# Refining a minibinder against a hydrogenase expression/formation protein

The target is a hydrogenase expression/formation protein from Pseudomonadota.

Target sequence: MSELLPAPDRSERLTERFSIMRDRYGYTLLDRDGFDRFIADPGACLILFAEELQKIPETWDLTVILPEAVTRLPIPVRVGILAPETARLLAARYGIRVWPALLVLRDGAYLGTVEGLKDWSAYSRLIPELLAAEPSRAPGIGIPVLNANASTSCH

Starting binder sequence: MNFSPEQVEEIYEVIINAARRGSLGWLRRNAEFIARFFRAYEREGRRLLTEREFRFLERFVEEYEEEERRRR

Co-folded model of the target and the binder:
């Protein structure tokens, strides 16, 4: 298997894949400013954190699996794509350490992440579970203020 | 199972990429989907995959199907 012909330049392959996802599914390619605007819009969204294929080849697989999972969702969900450079800049904000990853937000609020490539069928379960989660603070924003005022109001 | 021709090609690439990486655990955990997909699109697989890739996947699917028959 791995002794097959060398693959083409993988960075071009990833860029081509993003164009297909944009054109076929209406997904949005995001730079840093675009990311901030994208998540500020109301509603649920998913953000793909991609990495270069020579580093993390599983990124390709998620670009195929994700649209299949999204098409089956019972609600409309916007999908944004962060190319590797931008994904690396934003990863710490959301505590992302394993690629490829999905970030799930609603109305700008953090709902959770899926890190690393999961089983094909798991996305039909994991994405709806995160979409139903209670909003919370993003885990990695700046400083790990461990518990300083973790006690919350009692409602 | 109803995938477009483009999707069929892309899904075969996902499966073969997992095999190329040696991700046998992933393949086994997804064996039911892979087997159903392979049988539904076997002709396309013969056209799209190399002979070595096709035989690997065919053997993988046959082993899964044999295991399923034993469970009955």

All structures and binding outcomes described here are computed predictions, and none has been measured.

## Round 1

What happens when R29Y puts a tyrosine in the binder's second helix? The variant ranks lower than the start, which remains the working design. R29 lies against the target's D119 and forms a salt bridge with it, whereas the tyrosine variant cannot be placed reliably on the target. The bulky ring may fit poorly here, so the lost charge need not be the cause.

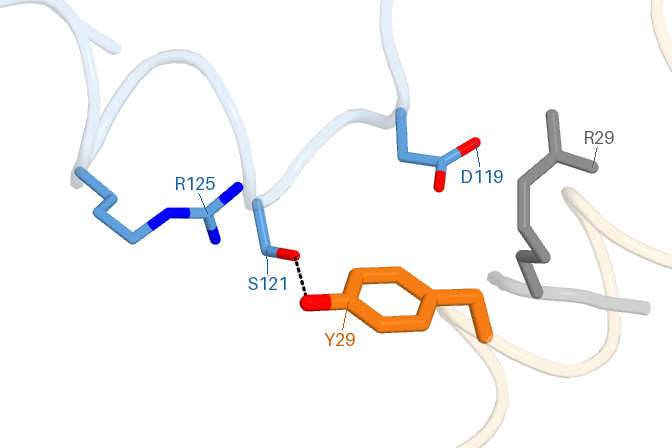
R29Y near target D119, S121 and R125, with the old side chain in gray, the new one in orange and target residues in blue. In every panel, a dashed line is a polar contact in that particular model; only those that persist from model to model count as bonds in the text.

## Round 2

How does the binder fare with R21I/R52K? It is predicted to bind far more weakly, and both edits are dropped. Binder R21 normally pairs with the target's acidic E58 and D61, and binder R52 with target E3. No dependable complex emerges after the change. Lysine keeps a positive charge while isoleucine does not, making R21I the likelier cause, though the two are not tested apart.

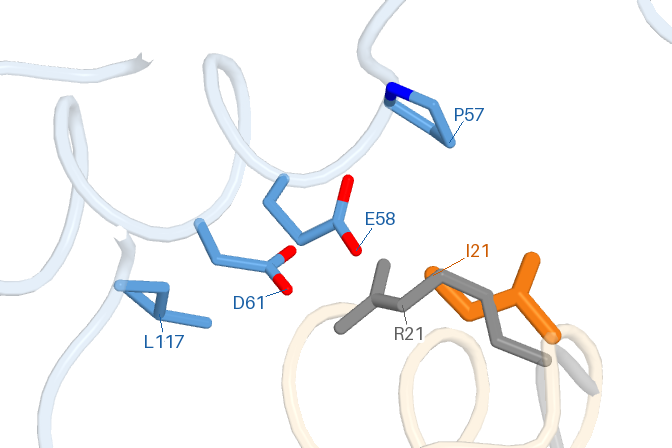
R21I, with the variant laid onto the earlier design's pose, beside target P57, E58, D61 and L117.

## Round 3

What does N17Y/R20L do in the first helix? This pair ranks far lower and is discarded. Binder N17 only grazes target W60 and D61, and binder R20 just reaches target L4, yet the variant's position on the target becomes uncertain. Such light contacts do not explain so large a loss.

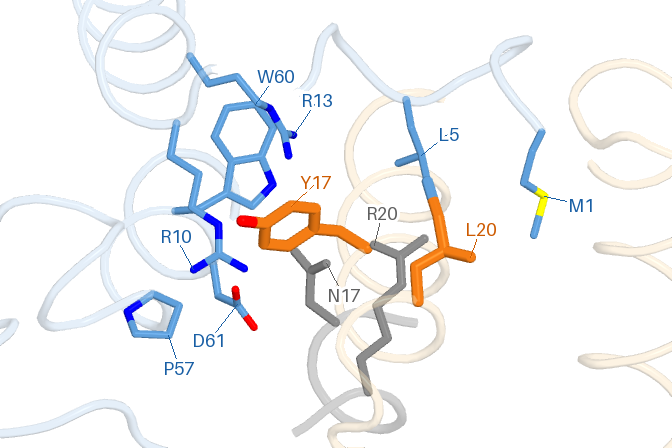
N17Y/R20L among target residues including L5, R13, W60 and D61.

## Round 4

How does E10F, an aromatic ring in place of an acid, affect the design? It is predicted to diminish binding sharply, so E10 stays. This first-helix glutamate forms salt bridges with target R17 and R24 while resting on V64. Phenylalanine could suit the valine but cannot balance the arginines' charge, which probably explains why no clear binding arrangement is found.

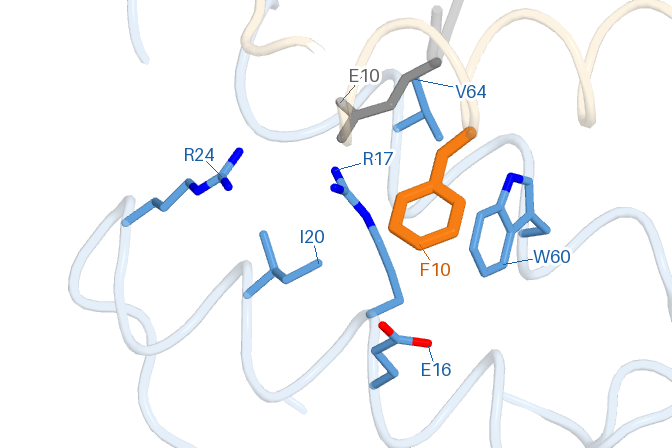
E10F with target residues including R17, I20, R24 and V64.

## Round 5

What comes of E9R/G45A, with an edit in each of the first two helices? The variant ranks higher and becomes the working design. Neither original residue touches the target consistently. The new R9 hydrogen-bonds to the backbone of target E3 and L4 and leans on L5, while A45 stays out of contact. The binder also shifts, bringing its E13 against target L5 and P6, and its I16 against L5. These contacts may account for the gain, but alanine favors a helix more than glycine does, so either edit could contribute.

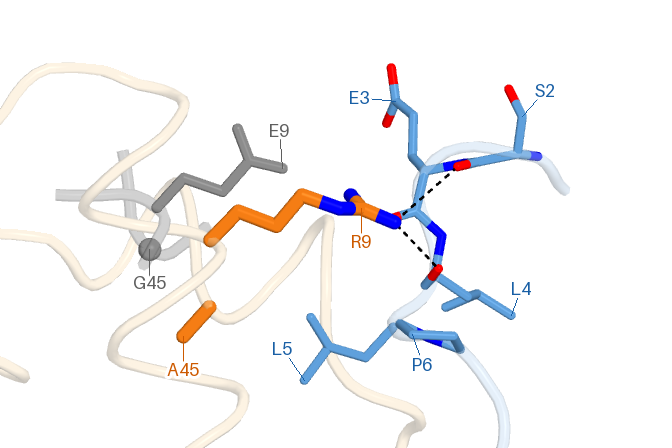
E9R/G45A with the target segment from S2 to P6.

## Round 6

Where does R9E/R20G leave the binder? It ranks far lower, and the working design keeps both arginines. R9 had held the target's E3 to L5 stretch, while R20 hydrogen-bonded to the backbone of target P6 and lay against P8. Neither replacement makes a lasting contact. Binder E13 and L48 also lose their links to target L5, and binder R47 its salt bridge to target E3. Glycine may loosen the helix as well, but the edits' effects cannot be separated.

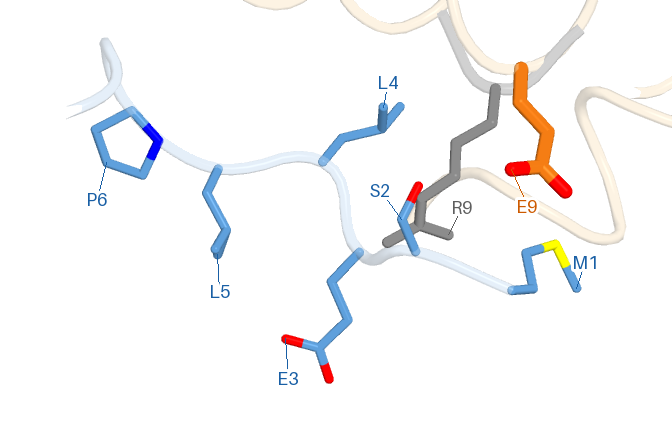
R9E beside the target segment from M1 to P6.

## Round 7

What is the effect of N30H in the second helix? Predicted binding is greatly diminished, and the edit is set aside. Binder N30 nestles against target D119 and hydrogen-bonds to the backbone of W120. With histidine, the complex has no well-defined structure. Histidine can form hydrogen bonds too, but its ring may be too large so close to the target's backbone.

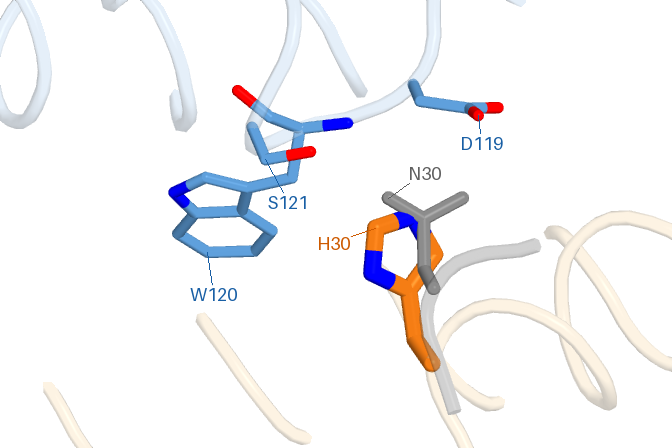
N30H next to target D119, W120 and S121.

## Round 8

And what about N30Y at the same position? It also ranks far lower, leaving the working design as it is. The asparagine's contacts with target D119 and W120 again give way to an uncertain placement. Two different rings with the same result suggest that space here is limited.

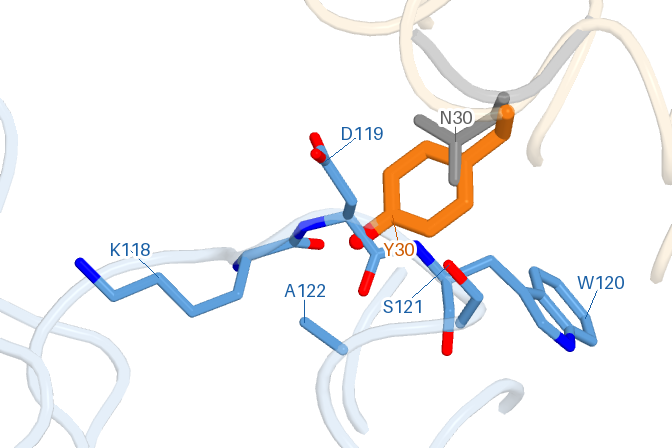
N30Y, with the variant laid onto the earlier design's pose, alongside target K118 to A122.

## Round 9

How does the design respond to I16L, which swaps a first-helix residue for its isomer? It is predicted to bind more tightly, and L16 joins the working design. Isoleucine sat against target L5, which leucine only brushes. Elsewhere, binder N17 gains a hydrogen bond to target D61 and binder R20 settles on target L5, while binder R9 lets go of target E3, L4 and L5. This mixed exchange offers no clear explanation, although leucine's greater preference for helices may help.

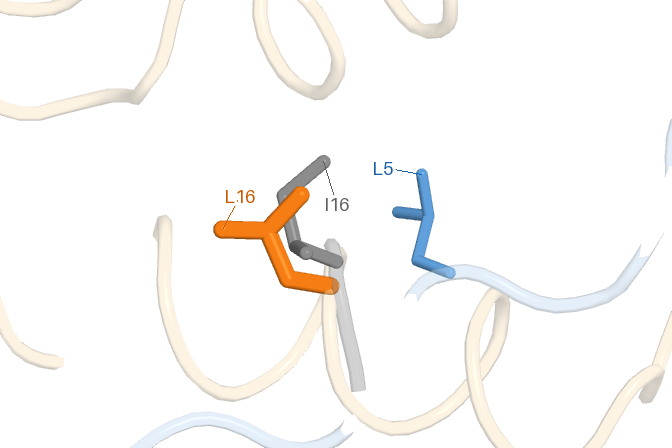
I16L beside target L5.

## Round 10

What follows when R21E reverses a charge in the first helix? The variant ranks far lower, so R21 is retained. The arginine lies along target E58 and forms a salt bridge with D61, while the glutamate variant finds no convincing position. Repulsion from those acids is the likely reason. Together with round 2, this points to a need for positive charge here.

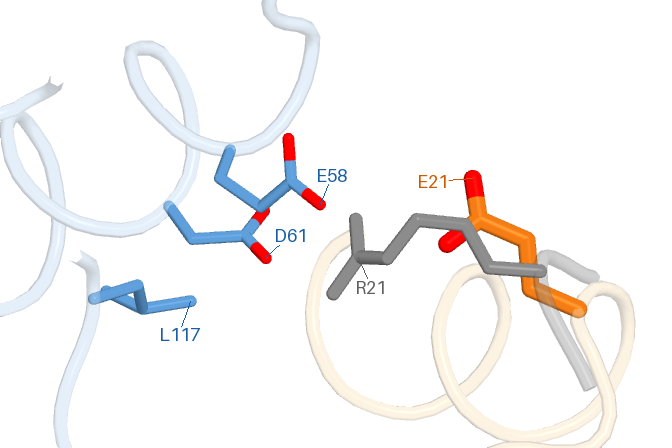
R21E near target E58, D61 and L117.

## Round 11

How does serine compare with asparagine in N30S? The edit is predicted to boost binding and is carried forward. S30 keeps the hydrogen bond to the backbone of target W120 but gives up the asparagine's packing and hydrogen bonding with D119. As the binder shifts, its Q7 hydrogen-bonds to target Y25, its V14 meets target I65 and its W26 meets target L117. Given the histidine and tyrosine results, a small polar side chain plausibly lets the surrounding surfaces fit together better.

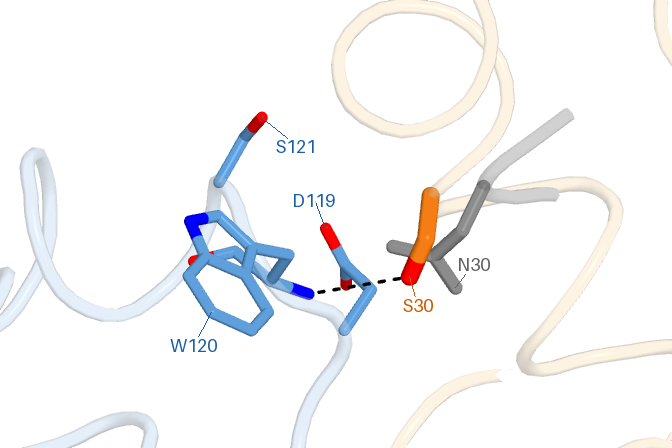
N30S with target D119, W120 and S121.

## Round 12

What does an added hydroxyl do in F33Y? The ranking is about the same, and the working design keeps F33. Either ring in this second-helix position rests on target W120, and tyrosine also touches and hydrogen-bonds to target E68. The binder moves, so that its V14 reaches target W120 and its W26 lies against target K118. However, hydrogen bonds from binder Q7 to target E68 and from binder S30 to target W120 disappear. The gains and losses appear to cancel.

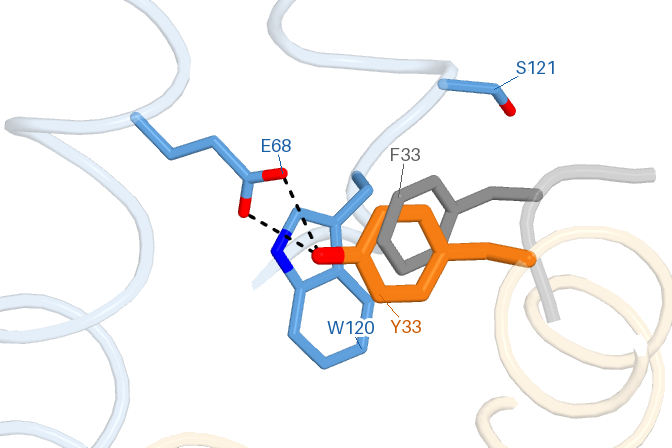
F33Y near target E68, W120 and S121.

## Round 13

What happens when E10K places a lysine in the first helix? The binder is predicted to bind much more weakly, and the edit is rejected. Glutamate pairs with target R17 and R24 and touches V64, but the lysine variant yields no trustworthy complex. With both phenylalanine and lysine faring badly, the negative charge seems to be what this site needs.

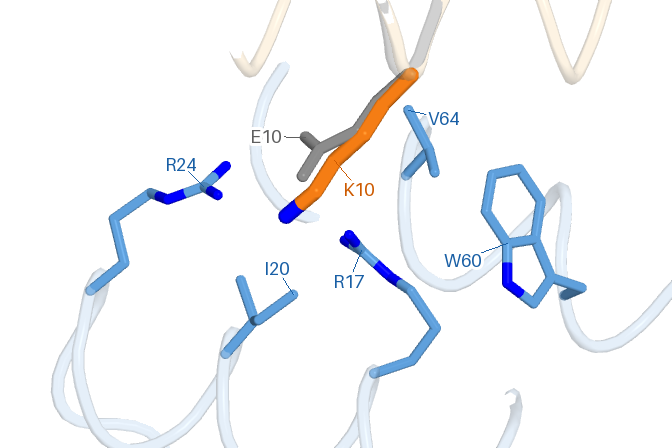
E10K, with the variant laid onto the earlier design's pose, among target R17, I20, R24, W60 and V64.

## Round 14

How does F3Y/S30N compare with the working design? It ranks far lower, and neither edit is kept. In the binder's opening loop, Y3 rests on target E68 just as F3 does. N30 retains the bond to the backbone of target W120, lies against that residue and regains its D119 contacts. Meanwhile binder V14 loses target I65, and binder W26 loses target W120. Undoing round 11 probably explains part of the drop, but F3Y may add to it.

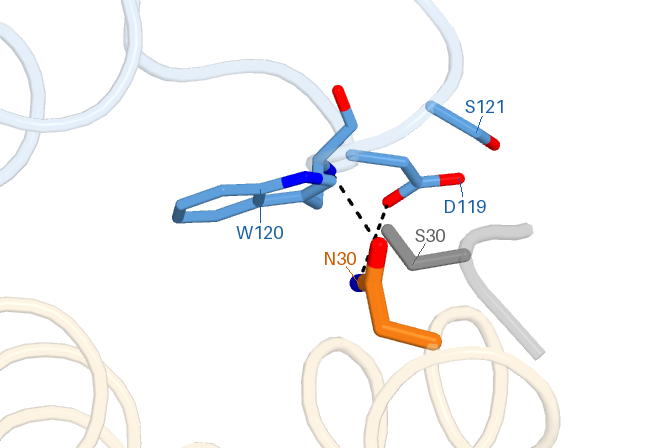
S30N beside target D119, W120 and S121.

## Round 15

What do the second-helix edits R29H/L48F bring? Predicted binding is essentially unchanged, so the working design stands. H29 still lies against target D119 but lacks the arginine's salt bridge, and F48 loses the leucine's contact with target L4. Neither interaction looks essential. That suggests the loss in round 1 owes more to tyrosine's size or shape than to the missing charge.

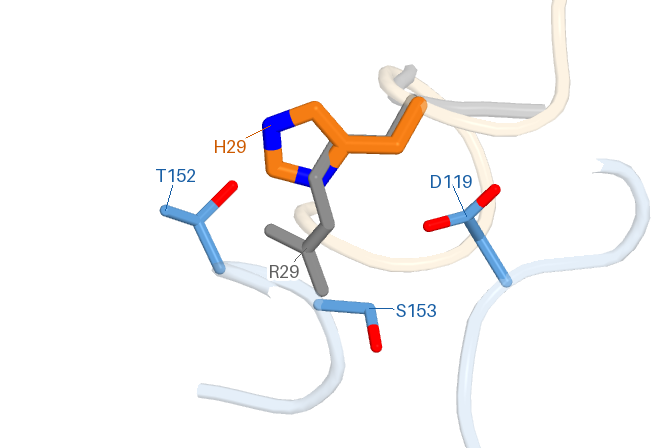
R29H, with the old binder laid onto the new pose, near target D119, T152 and S153.

## Round 16

What does the charge reversal E32R do in the second helix? The variant ranks about level with the working design and is not adopted. Neither side chain engages the target consistently, which probably explains why charge matters so much less here than at binder positions 10 and 21.

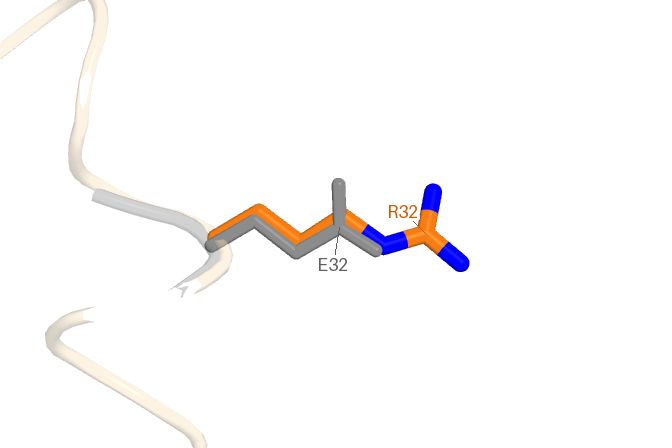
E32R, with no target residue close enough to be drawn.

## Round 17

How does the binder take to the larger side chains of V14M/L48F? The pair is predicted to diminish binding greatly and is dropped. Binder V14 sits among target W60, D61, V64 and I65. Methionine exchanges W60 for W120, while F48 again leaves target L4. Binder R21 gains a contact with target P57, but binder N17 loses its hydrogen bond to target D61, and binder W26 parts from target W120. Because L48F is tolerated alongside R29H, crowding by methionine is the likelier cause, though V14M is never tested alone.

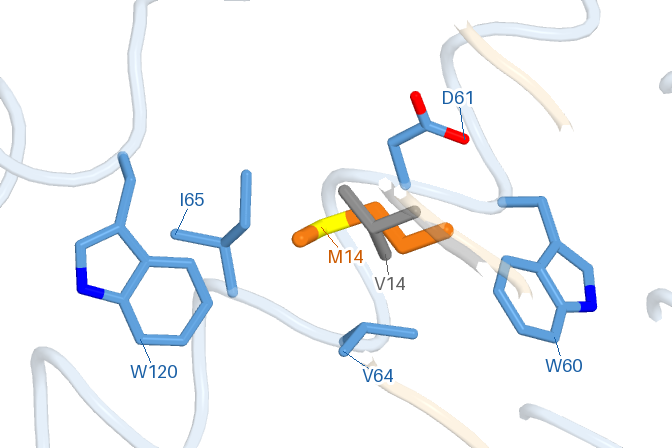
V14M among target W60, D61, V64, I65 and W120.

## What this target wants from a binder

The best design is the working design from round 11, which carries E9R/I16L/N30S/G45A. It ranks far higher than the start, and its interface is predicted with confidence.

Final binder sequence: MNFSPEQVREIYEVILNAARRGSLGWLRRSAEFIARFFRAYEREARRLLTEREFRFLERFVEEYEEEERRRR

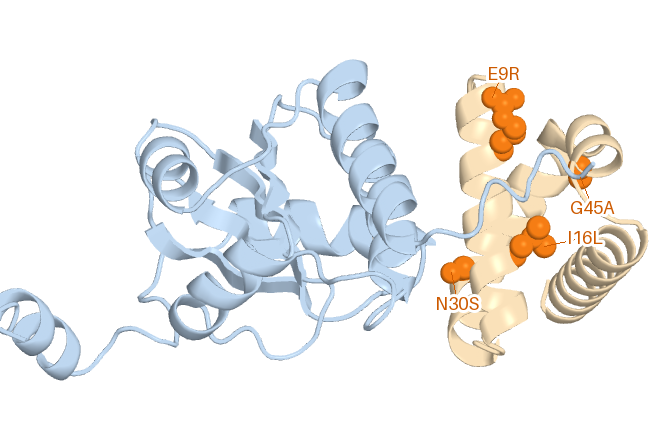
The whole final complex, with the target in pale blue, the binder in pale orange and side chains that differ from the start as orange spheres.

The predictions favor a first helix that matches the target's charges: an acid at binder position 10 for target R17 and R24, and an arginine at position 21 for target E58 and D61. Between them, a compact hydrophobic residue such as V14 suits the patch around target W60, V64 and I65. Binder E6 and E13 add salt bridges to target R24 and R13, respectively, while binder Q7 and N17 supply hydrogen bonds.

Target W120 anchors the other side of the interface, where the binder's hydrophobic I11, W26 and F33 gather around it. Binder position 30 does best with a small hydrogen-bonding side chain, serine, facing that tryptophan's backbone. R9, L16 and A45 arrive with gains but make no firm contact in the final complex, so any benefit may be indirect, perhaps through helix stability.

The predictions disfavor removing or reversing the charges at binder positions 10 and 21, placing a ring at 30 or a tyrosine at 29, and probably lengthening the side chain at 14. Replacing R20 also calls for caution, although that evidence comes only from paired edits. Finally, an added hydrogen bond, as with F33Y, may bring no predicted gain when existing ones are lost along the way.